# Design review of an antibody Fv against a Neisseriaceae toxin

The target is the cytotoxic translational repressor of a toxin-antitoxin stability system from Neisseriaceae.

Target sequence, possibly a single domain (residues cited without a prefix): MPKVFWTPKATKQLLKIDPKNRAAISNKAKSLSAFPDVEADIKKMAGMADTYRLRVGNYRLIFQWQKNQEPHIIEIQQVETRQSVYKN

Starting Fv (heavy chain H: and light chain L:, each numbered sequentially): VH: EVQLVESGGGLVKPGGSLRLSCAASGFTFSDHWMHWVRQTPEKRLEWVATISKDGGSTYFPDSVKGRFTISRDNAKNSLYLQMNSLRAEDTAVYYCAREYDDPLFFTYYGMDVWGQGTTVTVSS VL: DIVMTQTPLSLSVTPGQPASISCKSSQRPKYSYQTVLRNWYLQKPGQSPQLLIYYLFLRFSGVPDRFSGSGSGTDFTLKISRVEAEDVGVYYCMQKLGNRSTFGGGTKVEIK

Folding the sequences together gives this model.
Amino acid sequence: MPKVFWTPKATKQLLKIDPKNRAAISNKAKSLSAFPDVEADIKKMAGMADTYRLRVGNYRLIFQWQKNQEPHIIEIQQVETRQSVYKN
Amino acid sequence: EVQLVESGGGLVKPGGSLRLSCAASGFTFSDHWMHWVRQTPEKRLEWVATISKDGGSTYFPDSVKGRFTISRDNAKNSLYLQMNSLRAEDTAVYYCAREYDDPLFFTYYGMDVWGQGTTVTVSS
Amino acid sequence: DIVMTQTPLSLSVTPGQPASISCKSSQRPKYSYQTVLRNWYLQKPGQSPQLLIYYLFLRFSGVPDRFSGSGSGTDFTLKISRVEAEDVGVYYCMQKLGNRSTFGGGTKVEIK
Repeated sequence: MPKVFWTPKATKQLLKIDPKNRAAISNKAKSLSAFPDVEADIKKMAGMADTYRLRVGNYRLIFQWQKNQEPHIIEIQQVETRQSVYKN
Repeated sequence: EVQLVESGGGLVKPGGSLRLSCAASGFTFSDHWMHWVRQTPEKRLEWVATISKDGGSTYFPDSVKGRFTISRDNAKNSLYLQMNSLRAEDTAVYYCAREYDDPLFFTYYGMDVWGQGTTVTVSS
Repeated sequence: DIVMTQTPLSLSVTPGQPASISCKSSQRPKYSYQTVLRNWYLQKPGQSPQLLIYYLFLRFSGVPDRFSGSGSGTDFTLKISRVEAEDVGVYYCMQKLGNRSTFGGGTKVEIK
């Protein structure tokens, strides 16, 4: 029932990823339309309201479940690698 | 060719009812959320109704909630708007519109296909 | 209710010159994390609206790169780097917050 949305930040991040990994991430993100009834590597992030991370290979999707509206929104806020050389 | 064709508009007295139809062709209708948007005589655009792919969820602004219902028949590639208790402010050109389904993000971000519109006039 | 204020109301442009249209929402999302979508539509004379820009800056398929969208906060802008004759019509901004879509009042663009 939830609708999946990508923030402008997450959109730009996905577009910078190579086509093969981009497609894999996109396909896995589609399953979030069934959240919370999804068989995937998902964990709730401590200290953050209704925020979760989905692991896809070497990538993590940070998303928020917005239950205060209908339909519920799954907002994908970040796509990040497990390895970052530098972050400013 | 992707097309949406509205029909069923006409002249109706206040308090009356009217049913609009939208015939879809050239795409898999059941894969798309659908919308009704109206354009007033002042050329303002107003969202009127939304329906999910399977028809299970519907949404309306307060201005029409309880008076309008939206439905679809996926076997007939058809979308409907039932308008009851019509008021003068409901006078408009009514468009049906297809939700854009971005192939990478797969999520609605706009209405990419609009019909030509059908005119509803509510006056004494 | 959310009001979308669109400026200018009309714009008369010499062919080849740039144009800029602004849109301002009267209301921020109720929650800091609530999703907001921002689009631009063009209605050419005698036609139905067509999608130009979705999600603030993404160009819809077939839209020339002379069209660009940007914005921050409650304000967003459509720019046309070089206006052509085919660009005439009424431009509408749109904001979607939750399940509610709200359109701006429109900007009529004409060739001088």

Every complex here is modeled, and every binding outcome is predicted rather than measured.

1. The first variant pairs H:p.Tyr59Leu with L:p.Tyr55Trp. In the starting parent, H:Tyr59 in CDR-H2 hydrogen-bonds to target Glu70 and touches Pro71, while L:Tyr55 in CDR-L2 bonds to the backbone of Trp6 and Thr7 and touches Pro8. Looking at this pair, the predicted binding verdict is unfavorable, and the parent stays. The modeled pose is too uncertain to show new contacts, though losing both tyrosine hydroxyls may matter.

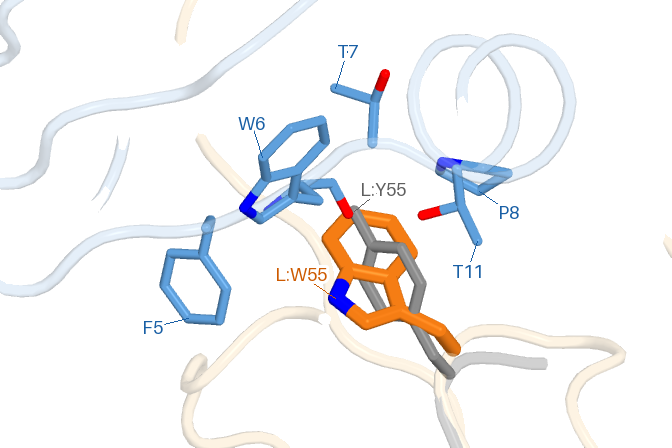
L:p.Tyr55Trp beside target Trp6, Thr7 and Pro8, with the old side chain gray, the new one orange and target residues blue. Only one of the repeated predictions is pictured each time, with dashes for its possible hydrogen bonds; some don't hold up in repeat predictions, and the text doesn't count them.

2. H:p.Phe105Leu and H:p.Phe106Gly in CDR-H3 come with L:p.Val36Asn in CDR-L1. H:Phe105 lies against target Trp6, Thr11, Leu14 and Leu15, and H:Phe106 against Val4, Ala29 and Lys30; L:Val36 has no lasting contact. Under these mutations, predicted affinity goes up sharply, and this variant becomes the parent. L:Asn36 hydrogen-bonds to Thr11 and the backbone of Trp6 and Thr7, and touches Pro8. H:Leu105 keeps Trp6 and Thr11, H:Gly106 only grazes Lys30, and H:Pro103 gains a backbone hydrogen bond to Lys30. The amide plausibly satisfies exposed polar groups while a slimmer CDR-H3 settles differently, but the contributions cannot be separated.

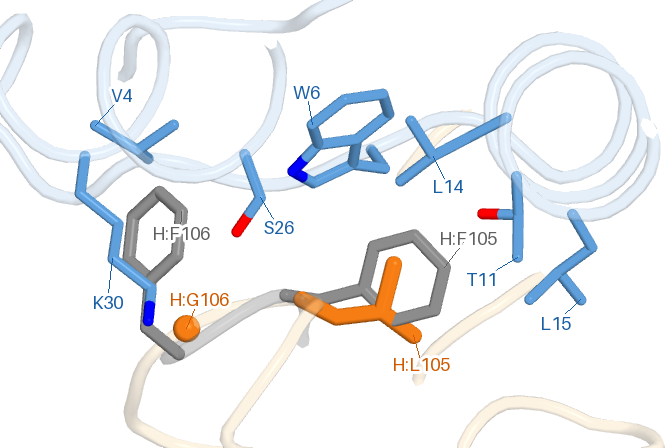
H:p.Phe105Leu and H:p.Phe106Gly beside target Val4, Trp6, Thr11, Leu14 and Lys30.

3. This variant combines H:p.Tyr59Ala, H:p.Leu105Asn and L:p.Tyr31Phe. H:Tyr59 now just brushes target Glu70 and Pro71, H:Leu105 contacts Trp6 and Thr11, and L:Tyr31 in CDR-L1 touches Gln66 and Gln69 and hydrogen-bonds to Asn68. This form is predicted to grip the target far less tightly and is dropped. H:Ala59 loses contact, H:Asn105 makes only glancing contacts, and L:Phe31 keeps just Gln66. Likely costs are the missing hydroxyl at Asn68 and a polar group beside Trp6.

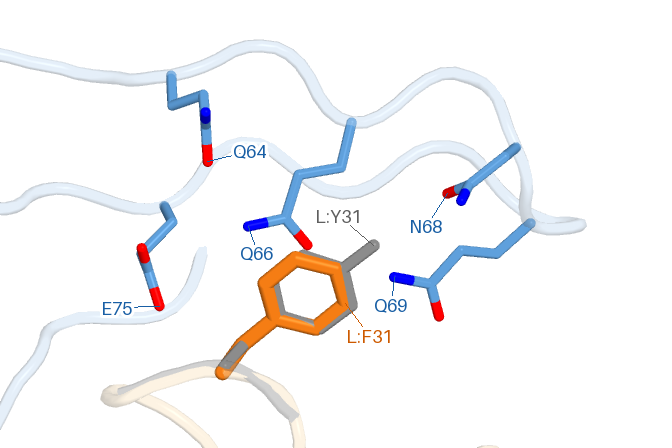
L:p.Tyr31Phe beside target Gln66, Asn68 and Gln69.

4. H:p.Asp101Tyr changes a CDR-H3 residue with no stable contact, and L:p.Ser32Lys a CDR-L1 residue that touches target Thr7 and makes a backbone hydrogen bond to Glu75. The binder with both is predicted to underperform the parent by a wide margin. H:Tyr101 skims Lys30, L:Lys32 skims Glu75, and neighboring L:Tyr31 and L:Tyr33 lose their bonds to Asn68 and Gln69. The longer lysine may unsettle CDR-L1.

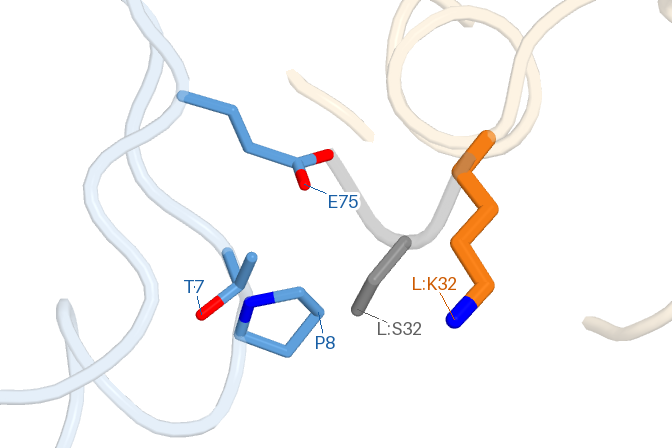
L:p.Ser32Lys beside target Thr7, Pro8 and Glu75.

5. L:p.Thr35Ser and L:p.Asn36Arg replace adjacent CDR-L1 residues that touch target Pro8, with the asparagine also bonding to Trp6, Thr7 and Thr11. The thing to know about this pair is that it weakens the predicted interaction. L:Ser35 loses Pro8, while L:Arg36 keeps it and trades the hydrogen bonds for a salt bridge to Glu75. The charge pair apparently does not repay those losses.

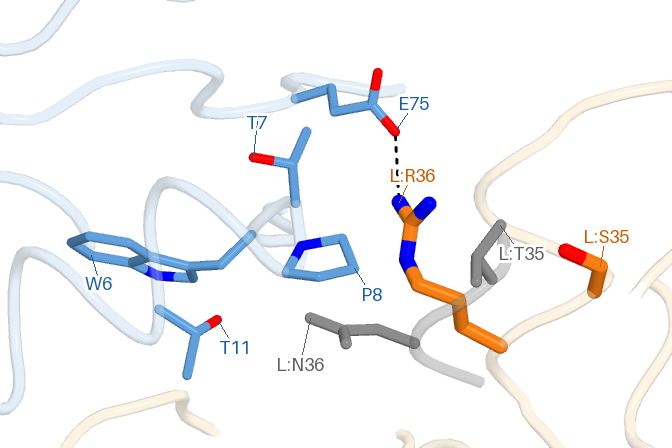
L:p.Asn36Arg and L:p.Thr35Ser beside target Trp6, Thr7, Pro8, Thr11 and Glu75.

6. L:p.Thr35Met comes with L:p.Asn99Tyr. L:Thr35 rests on target Pro8, and L:Asn99 in CDR-L3 hydrogen-bonds to the backbone of Glu70. So, this variant versus the parent: the variant is predicted to bind much more weakly. L:Met35 loses Pro8, and L:Tyr99 leans on Pro71 without the hydrogen bond. Either loss could be responsible.

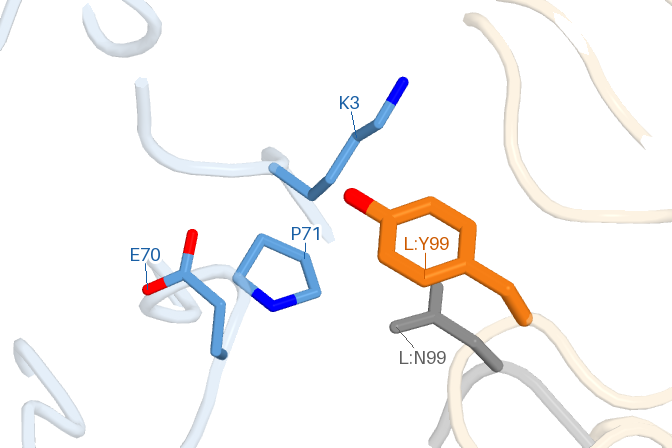
L:p.Asn99Tyr beside target Lys3, Glu70 and Pro71.

7. Next are H:p.Tyr59Phe and L:p.Ser32Arg. H:Tyr59 brushes target Glu70 and Pro71, and L:Ser32 engages Thr7 and Glu75. Looking at these mutations, the predicted verdict is strongly unfavorable. H:Phe59 holds no contact. L:Arg32 forms a salt bridge to Glu75 but gives up Thr7 and the backbone bond, and L:Tyr31 loses Gln66. Close fit seems to matter more here than complementary charge.

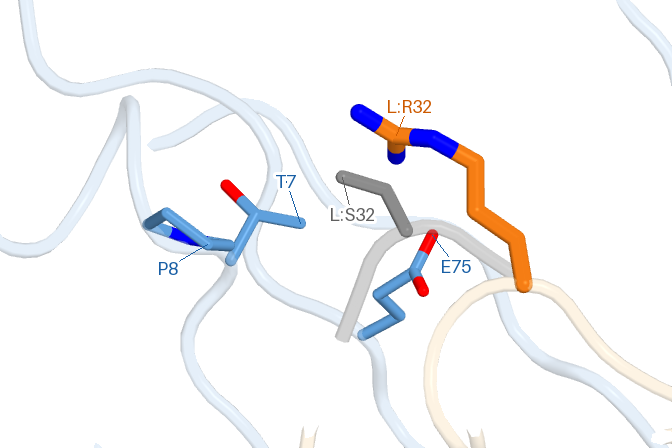
L:p.Ser32Arg beside target Thr7, Pro8 and Glu75.

8. L:p.Thr35Ile alone replaces the threonine resting on target Pro8. Under this mutation, predicted affinity goes up, and the variant becomes the parent. L:Ile35 keeps the same contact. Isoleucine retains threonine's beta branch but is wholly nonpolar, which probably suits the proline ring better. Unbranched serine and methionine both fail to hold this contact.

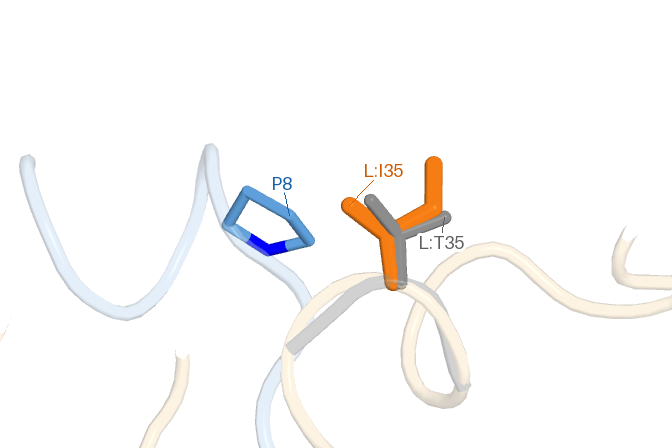
L:p.Thr35Ile beside target Pro8.

9. This variant carries H:p.Ser57His, L:p.Ser32His and L:p.Asn36Thr. H:Ser57 in CDR-H2 has no persistent contact, L:Ser32 meets target Thr7 and Glu75, and L:Asn36 bonds to Trp6, Thr7 and Thr11. This form is predicted to grip far less tightly. H:His57 grazes Glu70, both new light-chain residues disengage, and L:Tyr31 loses Gln66, Asn68 and Gln69. Threonine may be too short to replace the amide, and histidine too bulky to replace L:Ser32.

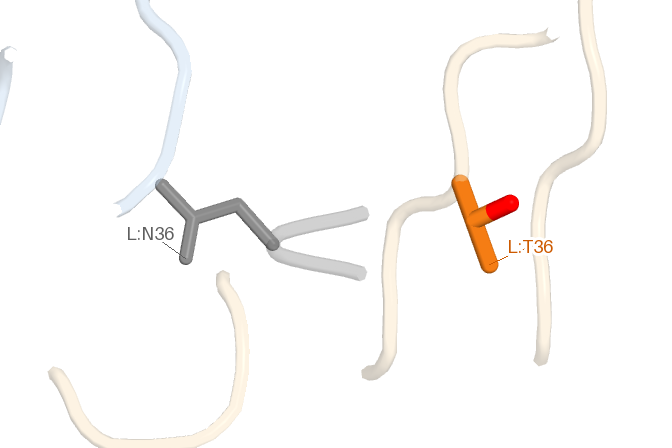
L:p.Asn36Thr, with the parent laid onto the variant's pose.

10. L:p.Phe57Leu alters a CDR-L2 residue lying against target Thr11 and Lys12. The binder with this mutation is predicted to underperform the parent greatly. L:Leu57 holds neither contact. Farther away, L:Tyr31 loses Gln66 and Asn68 and H:Leu104 loses packing against Ser26, although H:Tyr59 gains a hold on Glu70 and Pro71. The cost may lie in how this particular parent readjusts more than in the missing ring.

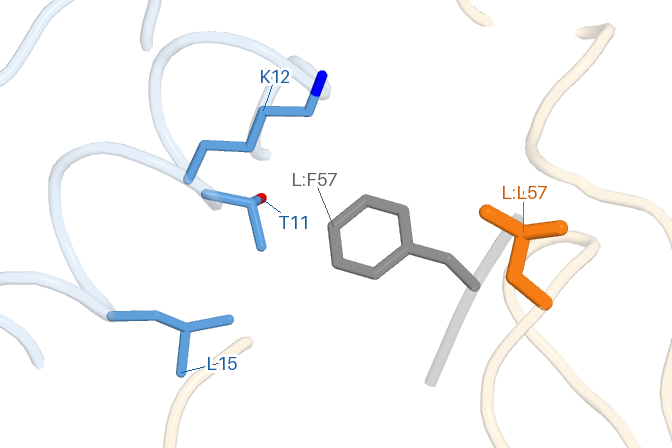
L:p.Phe57Leu beside target Thr11, Lys12 and Leu15.

11. H:p.Thr107Tyr joins L:p.Tyr31Asp. H:Thr107 in CDR-H3 skims target Phe5, while L:Tyr31 engages Gln66, Asn68 and Gln69. The thing to know about this pair is that it greatly weakens the modeled interaction. The binder shifts: H:Tyr107 reaches Lys3, L:Asp31 holds nothing, and L:Ser32 loses Thr7 and Glu75. Aspartate probably lacks the reach and surface that tyrosine offers.

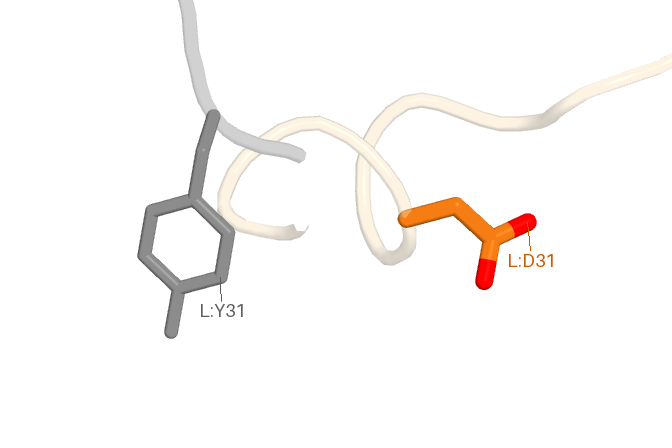
L:p.Tyr31Asp, with the parent superimposed on the variant's pose.

12. L:p.Asn36Trp alone replaces the amide that bonds to target Trp6, Thr7 and Thr11. So, tryptophan versus the parent: predicted binding is much weaker. L:Trp36 lies against Thr7 and Pro8 without those bonds, and L:Tyr31 and L:Ser32 also lose contacts. This isolated change suggests that extra surface cannot replace a compact hydrogen-bond donor and acceptor here.

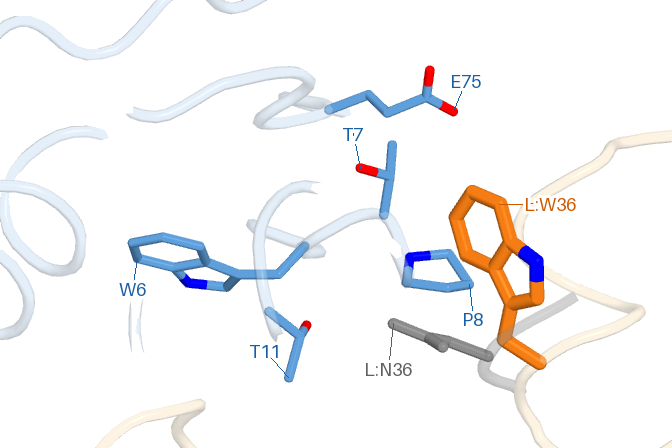
L:p.Asn36Trp beside target Trp6, Thr7, Pro8 and Thr11.

13. L:p.Ser32Gly and L:p.Asn36Ile replace the serine at target Thr7 and Glu75 and the asparagine at Trp6, Thr7, Pro8 and Thr11. Looking at this pair, the computed verdict is strongly unfavorable. Neither new residue keeps a contact, the pose moves, and L:Tyr31 loses its partners. Isoleucine's side chain cannot hydrogen-bond and glycine adds flexibility, so both could loosen CDR-L1.

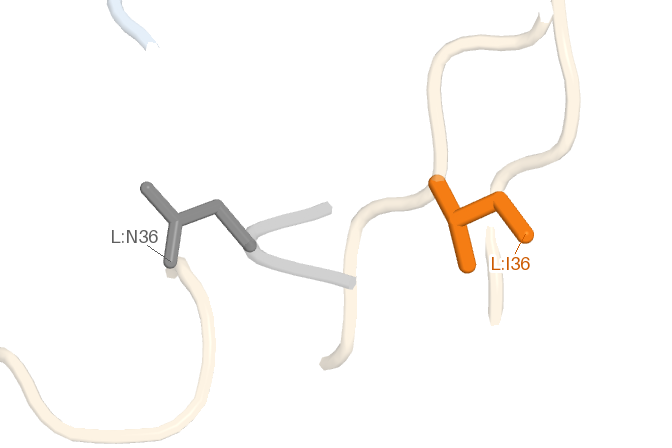
L:p.Asn36Ile, with the parent overlaid on the variant's pose.

14. H:p.Tyr109Gly is combined with L:p.Phe57Leu. H:Tyr109 in CDR-H3 rests on target Phe5, and L:Phe57 on Thr11 and Lys12. Under these mutations, predicted affinity goes up, and both pass into the new parent. H:Gly109 grazes Lys3, L:Leu57 again has no stable contact, and H:Tyr59 settles against Pro71. These contacts do not explain the gain. Since L:p.Phe57Leu alone fares poorly in the same parent, the glycine appears to make the difference, either itself or in combination.

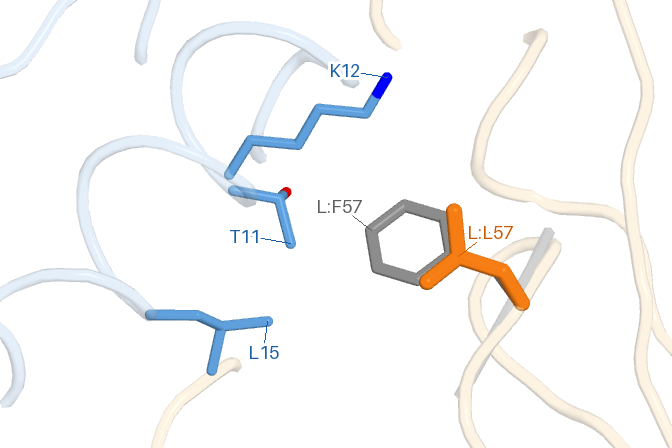
L:p.Phe57Leu near target Thr11, Lys12 and Leu15.

15. H:p.Leu105Phe restores the starting residue where leucine touches target Trp6 and Thr11, and L:p.Asn36Ala removes the amide bonded to Trp6, Thr7 and Thr11. This form is predicted to grip less tightly. H:Phe105 regains Leu14 and Leu15, but the binder shifts, L:Ala36 only brushes Phe5, and L:Ser32 loses Thr7 and Glu75. The added hydrophobic contact seems insufficient to offset the lost hydrogen bonds.

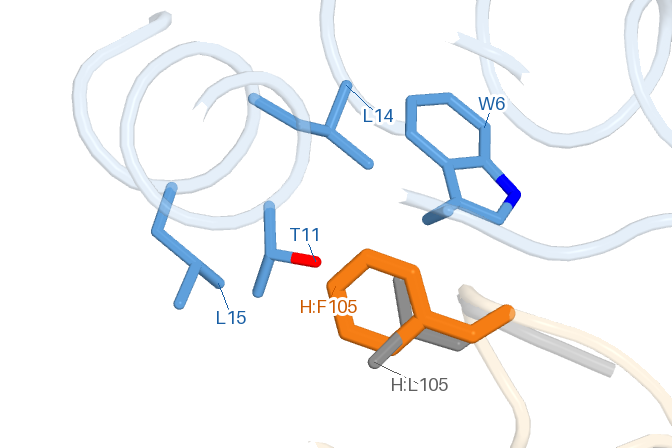
H:p.Leu105Phe beside target Trp6, Thr11, Leu14 and Leu15.

16. H:p.Asp102His and H:p.Leu104Gly both fall in CDR-H3. H:Asp102 grazes target Lys30, while H:Leu104 sits against Leu14 and Arg22 and makes a backbone hydrogen bond to Ser26. The binder with both is predicted to fall far short of the parent. H:His102 still grazes Lys30, H:Gly104 keeps only the backbone bond, and H:Leu105 loses Thr11. Lost leucine packing is a likely cause, though removing a negative charge near Lys30 may contribute.

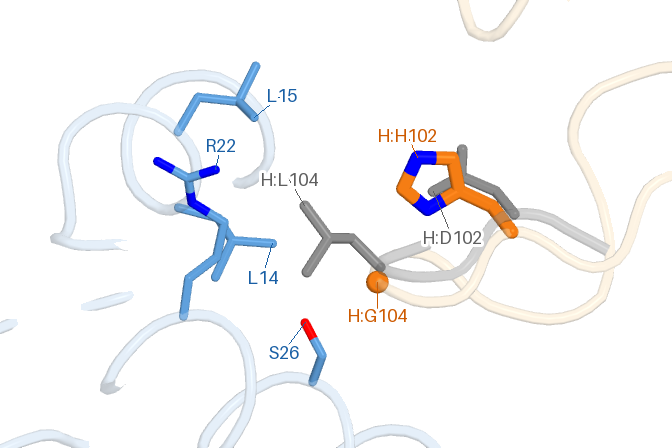
H:p.Leu104Gly and H:p.Asp102His with target Leu14, Leu15, Arg22 and Ser26.

17. H:p.Thr107Arg comes with L:p.Ile35Asn. H:Thr107 lightly touches target Lys3, Val4 and Phe5, and L:Ile35 rests on Pro8. The thing to know about this pair is that it sharply weakens the predicted interaction. Neither new residue holds a contact, and Lys3 loses both its packing with H:Trp33 and its salt bridge to H:Glu99. Arginine may repel Lys3, while asparagine probably suits Pro8 poorly.

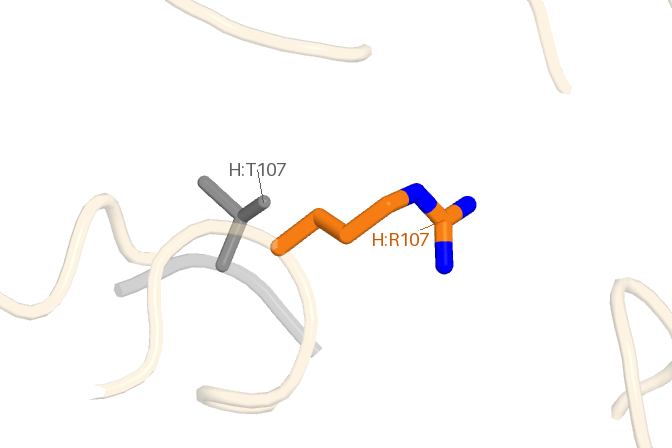
H:p.Thr107Arg, with the parent laid onto the variant's pose.

The best design overall is variant 14, predicted to bind far better than the start and modeled with a confident interface. It carries H:p.Phe105Leu, H:p.Phe106Gly, H:p.Tyr109Gly, L:p.Thr35Ile, L:p.Val36Asn and L:p.Phe57Leu.

Final Fv: VH: EVQLVESGGGLVKPGGSLRLSCAASGFTFSDHWMHWVRQTPEKRLEWVATISKDGGSTYFPDSVKGRFTISRDNAKNSLYLQMNSLRAEDTAVYYCAREYDDPLLGTYGGMDVWGQGTTVTVSS VL: DIVMTQTPLSLSVTPGQPASISCKSSQRPKYSYQINLRNWYLQKPGQSPQLLIYYLLLRFSGVPDRFSGSGSGTDFTLKISRVEAEDVGVYYCMQKLGNRSTFGGGTKVEIK

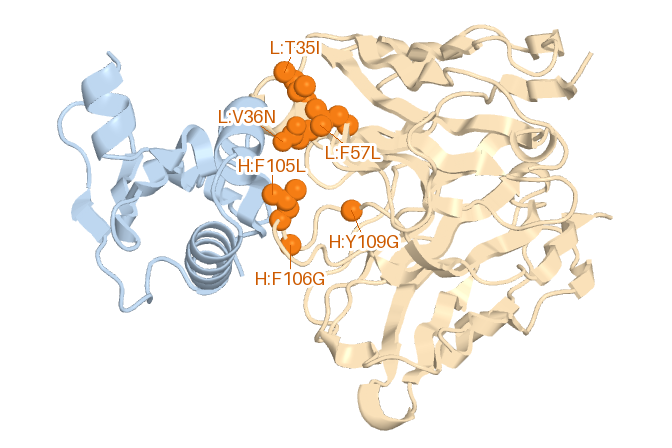
The final complex, with the target pale blue, the binder pale orange and side chains that differ from the start as orange spheres.

Against this target, the predictions favor a closely fitted CDR-L1. L:Asn36 supplies a compact amide for target Thr11 and the backbone of Trp6 and Thr7, and L:Ile35 a branched, nonpolar partner for Pro8. Small L:Ser32 fits beside Thr7 and Glu75, while the rings and hydroxyls of L:Tyr31 and L:Tyr33 serve Phe5, Gln66, Asn68 and Gln69. Outside that loop, L:Tyr55 bonds to the Trp6 backbone.

On the heavy chain, they favor aliphatic side chains, H:Leu104 against target Leu14 and Arg22 and H:Leu105 against Trp6 and Thr11, with aromatic H:Trp33 and acidic H:Glu99 holding Lys3. H:Gly106, H:Gly109 and L:Leu57 are supported only in the combinations tried.

The predictions argue against replacing L:Asn36 or introducing L:p.Phe57Leu alone. Less directly, because the mutations come in groups, they disfavor replacing L:Tyr31 or L:Ser32, making the CDR-H3 leucines tiny or polar, adding positive charge near target Lys3, and trading hydrogen bonds for a salt bridge to Glu75.